# Designing an antibody Fv against a DUF6894 protein

The target is a DUF6894 domain-containing protein from *Methylobacterium*.

Target sequence, possibly a single domain of the protein: MLRYFFDVHDSGPQFDDTGTELAGPDEAYAKAKSLLPDIASELIPTGGDQRMFMVLVRDENGHAVYSATLAFAGQRLQR

Starting Fv, numbered sequentially along each chain: VH: QVQLVESGAEVKKPGSSVKVSCKASGGTSNLYTDSWVRQAPGRGLEWMGRFFPLLGTANYAQNFPGRVTITADKSTSTVYMELRSLTSDDTAVYYCARTDLVTSRDVWGQGTMVTVSS VL: AIRMTQSPSTLSASVGDRVTITCRASQTVGNKLAWYQQKPGKAPKLLIYDATSLESGVPSRFSGSGSGTEFTLTISSLQPDDFATYYCQQRYYGRPWTFGQGTRLEIK

Structure prediction before any mutation:
């Protein structure tokens, strides 16, 4: 088990100071990807037409080992 | 490792409000949601709403239109649930539960009995 | 809201029986389904998360299966400690979460 830290960048960084014990890097990458829908489903329906979130995974040594970004851009179209 | 301790039992009159607290210990990131769940005597579990600290947002069940407010005080690691316009149908045990968004596991508070009687 | 319907509402069984409880969602919840056990006077106890993952300390006779709209909790050989009420809960994204109405498992 290794400890991974999941920082979220929305309008600014929110650092994960606690971390989570996971079996290894593949599990950490999968968890980072799964956090994006949780965040997006709360923000996009009630927000503006542009939004971007990033999850950054850090290992126990503080090194960034994975990033996952979700970007939304809506546009109103008229005749 | 996270433990949730709820405030003590309350007796309330119809038409009043109740505010139940849930204090977390054991330190945690913002990657969780705190839910409030109630259970009337002999009845099933009823989800009331959740607070998402990362975003500062709350979501509520439709069964409590305008009656429930869930808030948090990060400095005291405490989440609150306020239920307004109480009736005898609101007599129940109120639980807080924290769901970790990375692991999908949760922990529950011990429950707070709220009795609404005239 | 996503409606969760459990069946049966009450189930009588004997020690050693194989028991199956089902939970149906009114729309897909993917794998965002949890199962709880609750005994009188106690908070619910998490048994299964993400439809099939067994919580730490839960006996291996408990298992979860299903995805989307249909889910099953199975107890392979019922023990005296298993007589309780069982709930499913959906935790789908961006939606209010909901519990099933519960299944009371009684000793025959």

All structures and binding effects here are computed, and it would take experiments to confirm them.

## Candidate 1: VH p.Leu101Phe

VH Leu101, in CDR-H3, only grazes Leu35 and Asp38 in a helical part of the target. The swap replaces its branched side chain with a larger aromatic ring. Relative to the starting design, p.Leu101Phe is predicted to bind far worse.

The modelled complex is too uncertain to show what the ring touches. One possibility is that space here is restricted, since light contact with the target does not guarantee room to grow. Leucine stays.

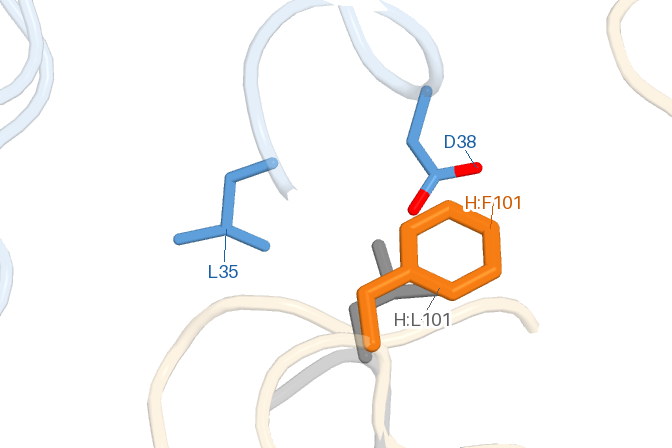
VH p.Leu101Phe, with the old side chain in gray, the new one in orange, and target Leu35 and Asp38 in blue. Each close-up shows one of several predicted models, with close polar atoms joined by dashes; the text counts only contacts that most of the models share.

## Candidate 2: VH p.Leu101Thr

The same leucine beside target Leu35 and Asp38 now becomes threonine, which is smaller and more polar. Think of p.Leu101Thr as a large downgrade to predicted binding.

Threonine rests against target Leu35, but VH Phe52 loses its contact with target Ile39. With both a larger and a smaller residue faring badly, leucine's particular shape may help seat the surrounding loops. It is retained.

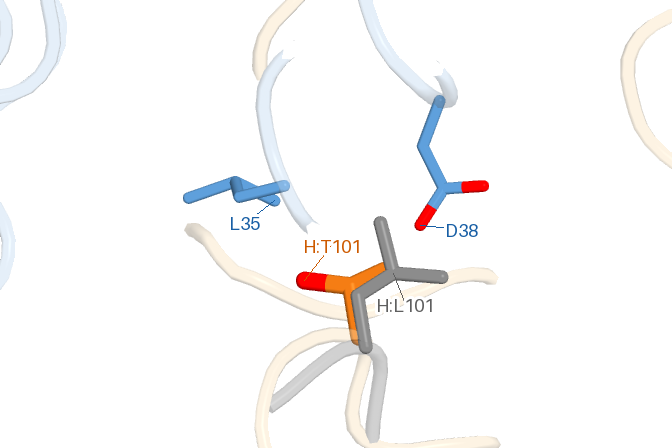
VH p.Leu101Thr beside target Leu35 and Asp38.

## Candidate 3: VH p.Leu54Pro

In CDR-H2, VH Leu54 lies against target Val8, Gln14 and Ile39, and its backbone hydrogen-bonds to that glutamine. Introduced into the binder, p.Leu54Pro lowers the predicted affinity.

Proline preserves the hydrogen bond but loses the side-chain packing. Its ring curls back onto the backbone and probably cannot reach the nonpolar surface that leucine covers. The swap is dropped.

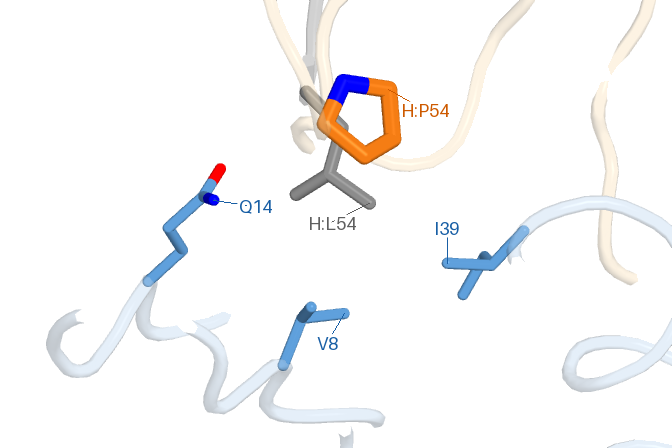
VH p.Leu54Pro with target Val8, Gln14 and Ile39.

## Candidate 4: VH p.Leu31Asp

VH Leu31, in CDR-H1, leans on the ring of target Phe6. Aspartate is similarly branched but negatively charged. The expected effect of p.Leu31Asp on affinity is severely detrimental.

No reliable binding arrangement emerges, so the new contacts are unknown. A likely cost is stripping water from a carboxylate next to a nonpolar ring that offers little in return. The starting design stands.

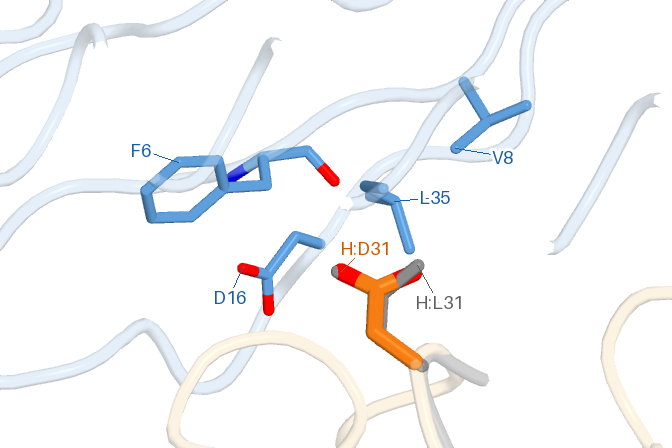
VH p.Leu31Asp with target Phe6, Val8, Asp16 and Leu35.

## Candidate 5: VH p.Leu54Gly

This swap removes the side chain with which VH Leu54 meets target Val8, Gln14 and Ile39. Against the best design so far, p.Leu54Gly is modelled as the weaker binder.

The backbone hydrogen bond to target Gln14 survives, but leucine's packing disappears, and VH Phe52 also parts from target Ile39. A new salt bridge between VL Lys32 and target Asp38 does not make up the difference. Together, glycine and proline suggest that this position needs hydrophobic reach as well as its backbone bond, and leucine remains.

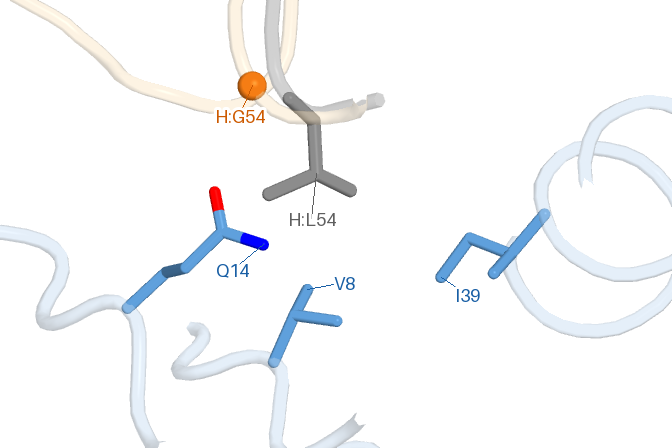
VH p.Leu54Gly with target Val8, Gln14 and Ile39.

## Candidate 6: VH p.Asn30Phe

VH Asn30, in CDR-H1, forms a hydrogen bond with target Gln14, which a phenylalanine side chain cannot reproduce. Relative to the best design so far, p.Asn30Phe is predicted to bind better.

The ring spreads across target Val8, on a strand, and the target loop residues Gln14, Phe15 and Asp16. Even polar residues offer carbon atoms and backbone to rest against, and covering this surface probably repays the lost hydrogen bond. VH Phe30 is carried forward.

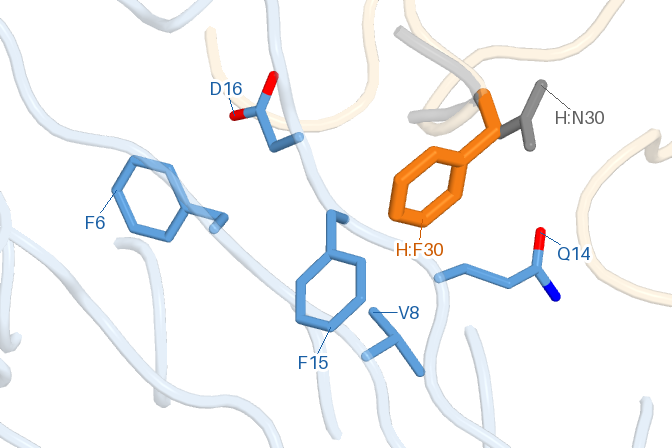
VH p.Asn30Phe with target Phe6, Val8, Gln14, Phe15 and Asp16.

## Candidate 7: VH p.Pro53Tyr

VH Pro53 sits between two contacting residues of CDR-H2 but has no lasting contact with the target itself. Think of p.Pro53Tyr as roughly neutral for predicted binding.

Tyrosine finds no steady partner either, which may explain why so different a side chain is tolerated. Elsewhere, VH Leu31 reaches target Asp16 and VL Asp50 forms a salt bridge with target Lys31, without a clear net benefit. Proline is kept.

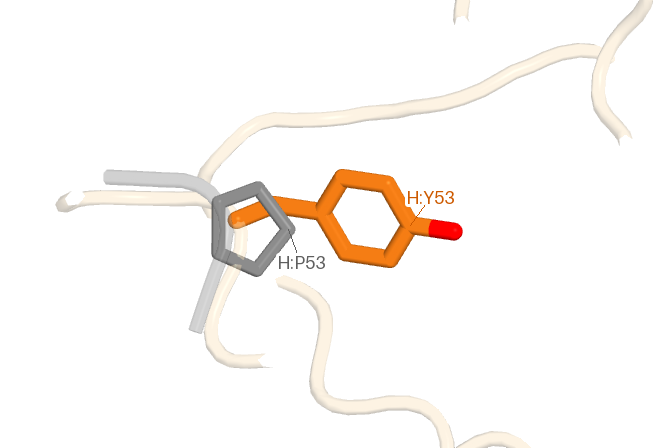
VH p.Pro53Tyr, with no target residue near enough to be drawn.

## Candidate 8: VH p.Phe30Met

VH Phe30 covers target Val8, Gln14, Phe15 and Asp16. Methionine is also hydrophobic, but slender and flexible. Placed in the binder, p.Phe30Met compromises the computed affinity.

Methionine merely brushes target Gln14. Hydrophobicity alone seems insufficient on this patch, where a broad, rigid ring can cover more surface while giving up less freedom of motion. Phenylalanine stays.

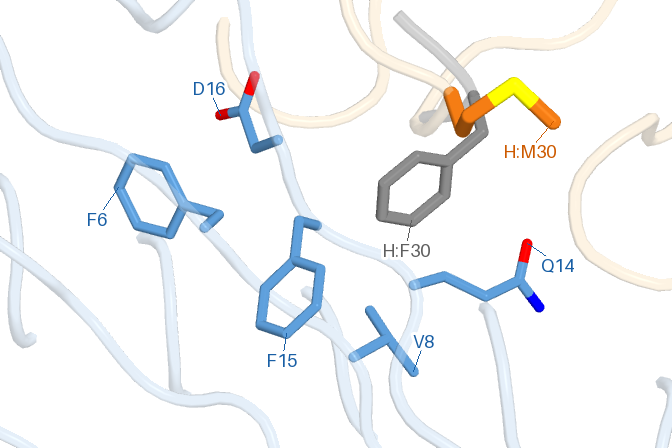
VH p.Phe30Met with target Phe6, Val8, Gln14, Phe15 and Asp16.

## Candidate 9: VH p.Leu101Tyr

VH Leu101, still in glancing contact with target Leu35 and Asp38, becomes an aromatic residue tipped with a hydroxyl. The predicted effect of p.Leu101Tyr on affinity is strongly detrimental.

Tyrosine presses against target Asp38, and VH Thr57 gains a contact with target Thr46. However, packing is lost between VH Val102 and target Lys31, and between VL Tyr93 and target Ser41. These scattered changes suggest that the interface must shift to accommodate the ring. The swap is discarded.

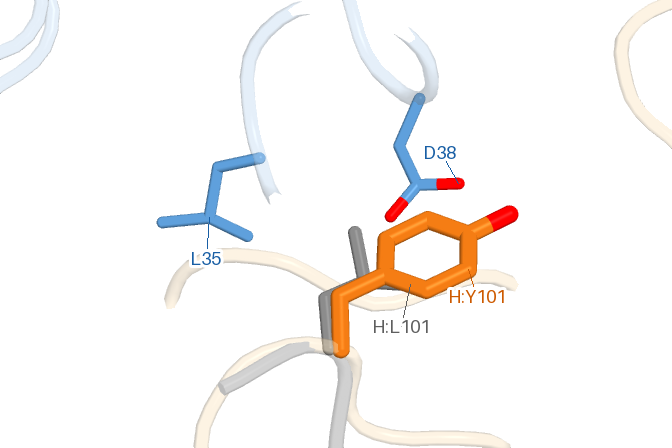
VH p.Leu101Tyr beside target Leu35 and Asp38.

## Candidate 10: VL p.Tyr93Asp

VL Tyr93, in CDR-L3, lies along the target's helical residues Pro37, Asp38 and Ser41. Compared with the best design so far, p.Tyr93Asp gives weaker predicted binding.

Aspartate keeps only the packing with target Pro37 and brings its negative charge close to target Asp38. Lost coverage and repulsion probably both contribute, and a salt bridge gained between VL Asp50 and target Lys31 does not offset them. Tyrosine remains.

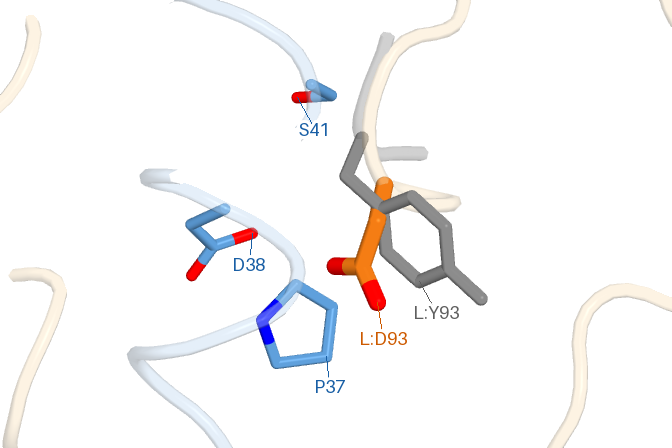
VL p.Tyr93Asp with target Pro37, Asp38 and Ser41.

## Candidate 11: VH p.Thr99Leu

VH Thr99, in CDR-H3, makes no persistent contact with the target. Leucine is larger and lacks its hydroxyl. Relative to the best design so far, p.Thr99Leu is expected to bind better.

The new leucine does not settle against the target either. Nearby VH Leu101 now sits firmly against target Asp38, while VL Tyr93 lets go of target Ser41. The effect may be indirect, through the shape of CDR-H3, but the contacts alone do not explain it. VH Leu99 is carried forward alongside VH Phe30.

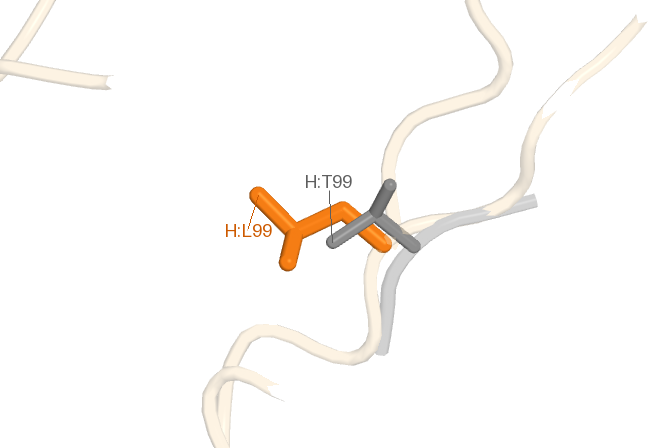
VH p.Thr99Leu, with no target residue close enough to appear.

## Candidate 12: VH p.Leu101Tyr alongside VH Leu99

Tyrosine replaces VH Leu101 again, now in a design where that leucine rests against target Asp38. Think of p.Leu101Tyr in this setting as a steep downgrade to modelled binding.

Tyrosine keeps that contact, and VL Lys32 gains a salt bridge to the same aspartate. Yet VH Phe52 and VH Leu54 both lose target Ile39, and VH Leu31 trades target Phe6 for target Val8. As before, the ring seems to fit only at the expense of packing elsewhere. VH Leu101 stays.

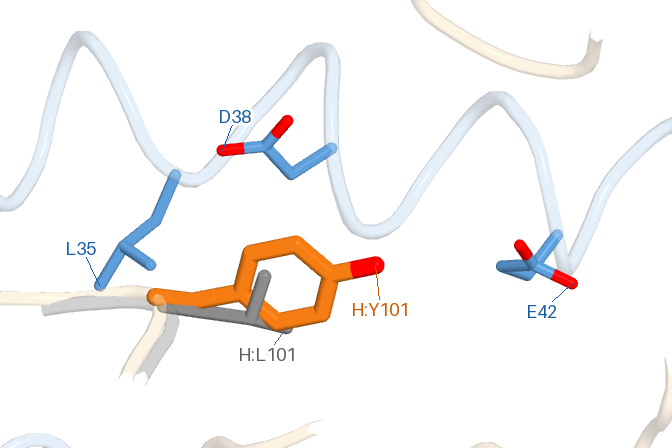
VH p.Leu101Tyr with target Leu35, Asp38 and Glu42.

## Candidate 13: VH p.Thr28Ser

VH Thr28, in CDR-H1, just skims target Thr18. Serine keeps its hydroxyl and omits its methyl group. Introduced into the binder, p.Thr28Ser leaves the predicted affinity about the same.

Serine makes the same faint contact, so the methyl group probably contributes little at this edge of the interface. With no clear gain, threonine is kept.

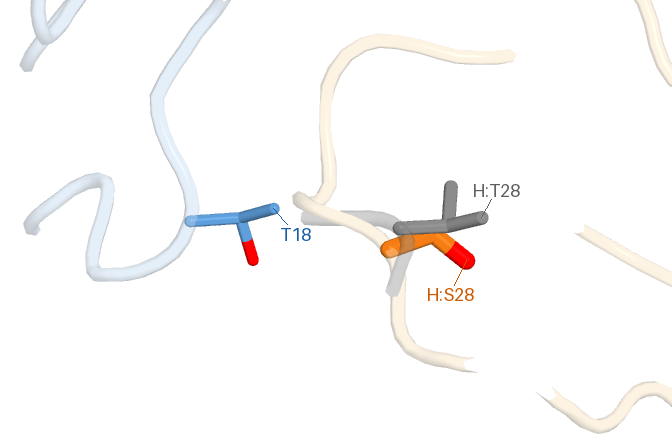
VH p.Thr28Ser beside target Thr18.

## Candidate 14: VH p.Phe30Leu

The ring of VH Phe30, lying over target Val8, Gln14, Phe15 and Asp16, gives way to a branched aliphatic side chain. Set against the best design so far, p.Phe30Leu is computed to bind more weakly.

Leucine scarcely reaches target Gln14, and neighbouring VH Leu31 loses a contact with target Leu35. This echoes methionine and supports the inference that the ring's size and flat shape matter. Phenylalanine is retained.

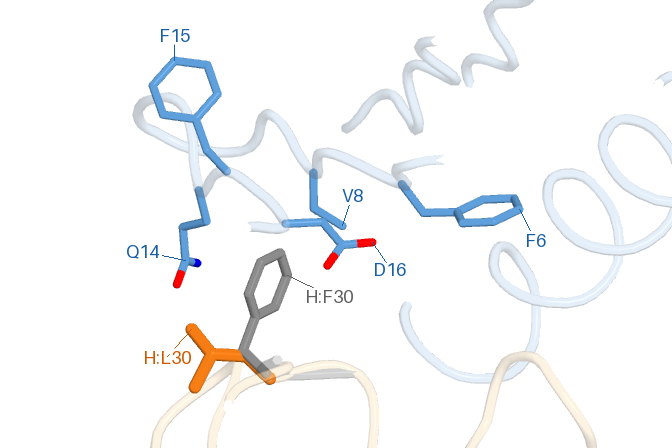
VH p.Phe30Leu with target Phe6, Val8, Gln14, Phe15 and Asp16.

## Candidate 15: VL p.Tyr93Lys

VL Tyr93 now contacts target Pro37 and Asp38, and lysine brings a positive charge to this position. The expected effect of p.Tyr93Lys on affinity is detrimental.

Lysine holds on to target Pro37 but forms no salt bridge with target Asp38, and VH Leu101 loses its packing against that aspartate. Since either charge does worse here, tyrosine's value probably lies in the surface its ring covers. The swap is not kept.

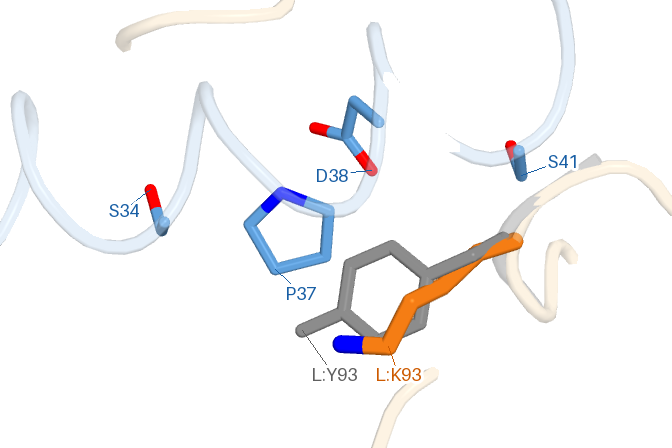
VL p.Tyr93Lys with target Ser34, Pro37, Asp38 and Ser41.

## The resulting design

The best design overall combines VH p.Asn30Phe and VH p.Thr99Leu with an unchanged VL. It is predicted to bind far better than the starting design, and its interface is modelled with confidence.

Final sequence: VH: QVQLVESGAEVKKPGSSVKVSCKASGGTSFLYTDSWVRQAPGRGLEWMGRFFPLLGTANYAQNFPGRVTITADKSTSTVYMELRSLTSDDTAVYYCARLDLVTSRDVWGQGTMVTVSS VL: AIRMTQSPSTLSASVGDRVTITCRASQTVGNKLAWYQQKPGKAPKLLIYDATSLESGVPSRFSGSGSGTEFTLTISSLQPDDFATYYCQQRYYGRPWTFGQGTRLEIK

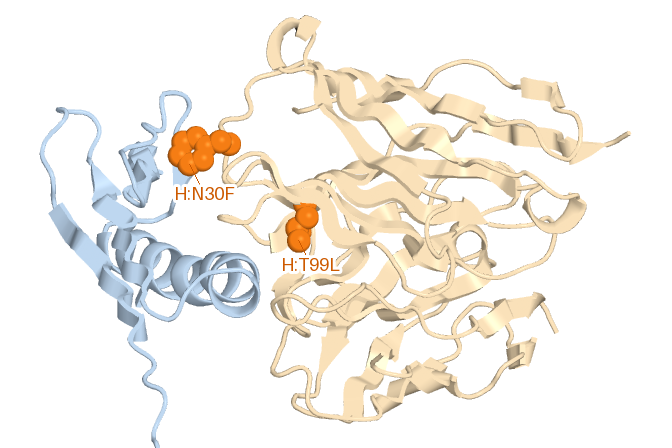
The whole final complex, with the target in pale blue, the binder in pale orange, and the side chains that differ from the start as orange spheres.

## What this target wants from a binder

The predictions favor aromatic rings at two sites: phenylalanine at VH 30, over target Val8 and the loop from Gln14 to Asp16, and tyrosine at VL 93, against target Pro37 and Asp38. They favor leucine at VH 31, against target Phe6 and Leu35, and at VH 54, reaching target Val8 and Ile39. In CDR-H3, leucine is strongly preferred to the alternatives tried at VH 101, and it helps at VH 99, apparently indirectly.

Other interface residues are never swapped, so their importance is inferred from contacts alone. VH Arg50 and VH Asn59 meet target Glu42 with a salt bridge and a hydrogen bond, while VH Phe52 and VH Leu55 together cover target Ile39, Glu42 and Leu43. VH Val102 nestles among target Phe6, Thr20, Lys31 and Leu35. Backbone hydrogen bonds link VH Val102 to target Lys31 and VL Gly94 to target Ser41.

The predictions tolerate serine at VH 28 and tyrosine at VH 53 without rewarding them. They argue against aromatic rings or threonine at VH 101, aspartate at VH 31, a shortened reach at VH 54, methionine or leucine in place of the ring at VH 30, and a charged replacement for VL Tyr93.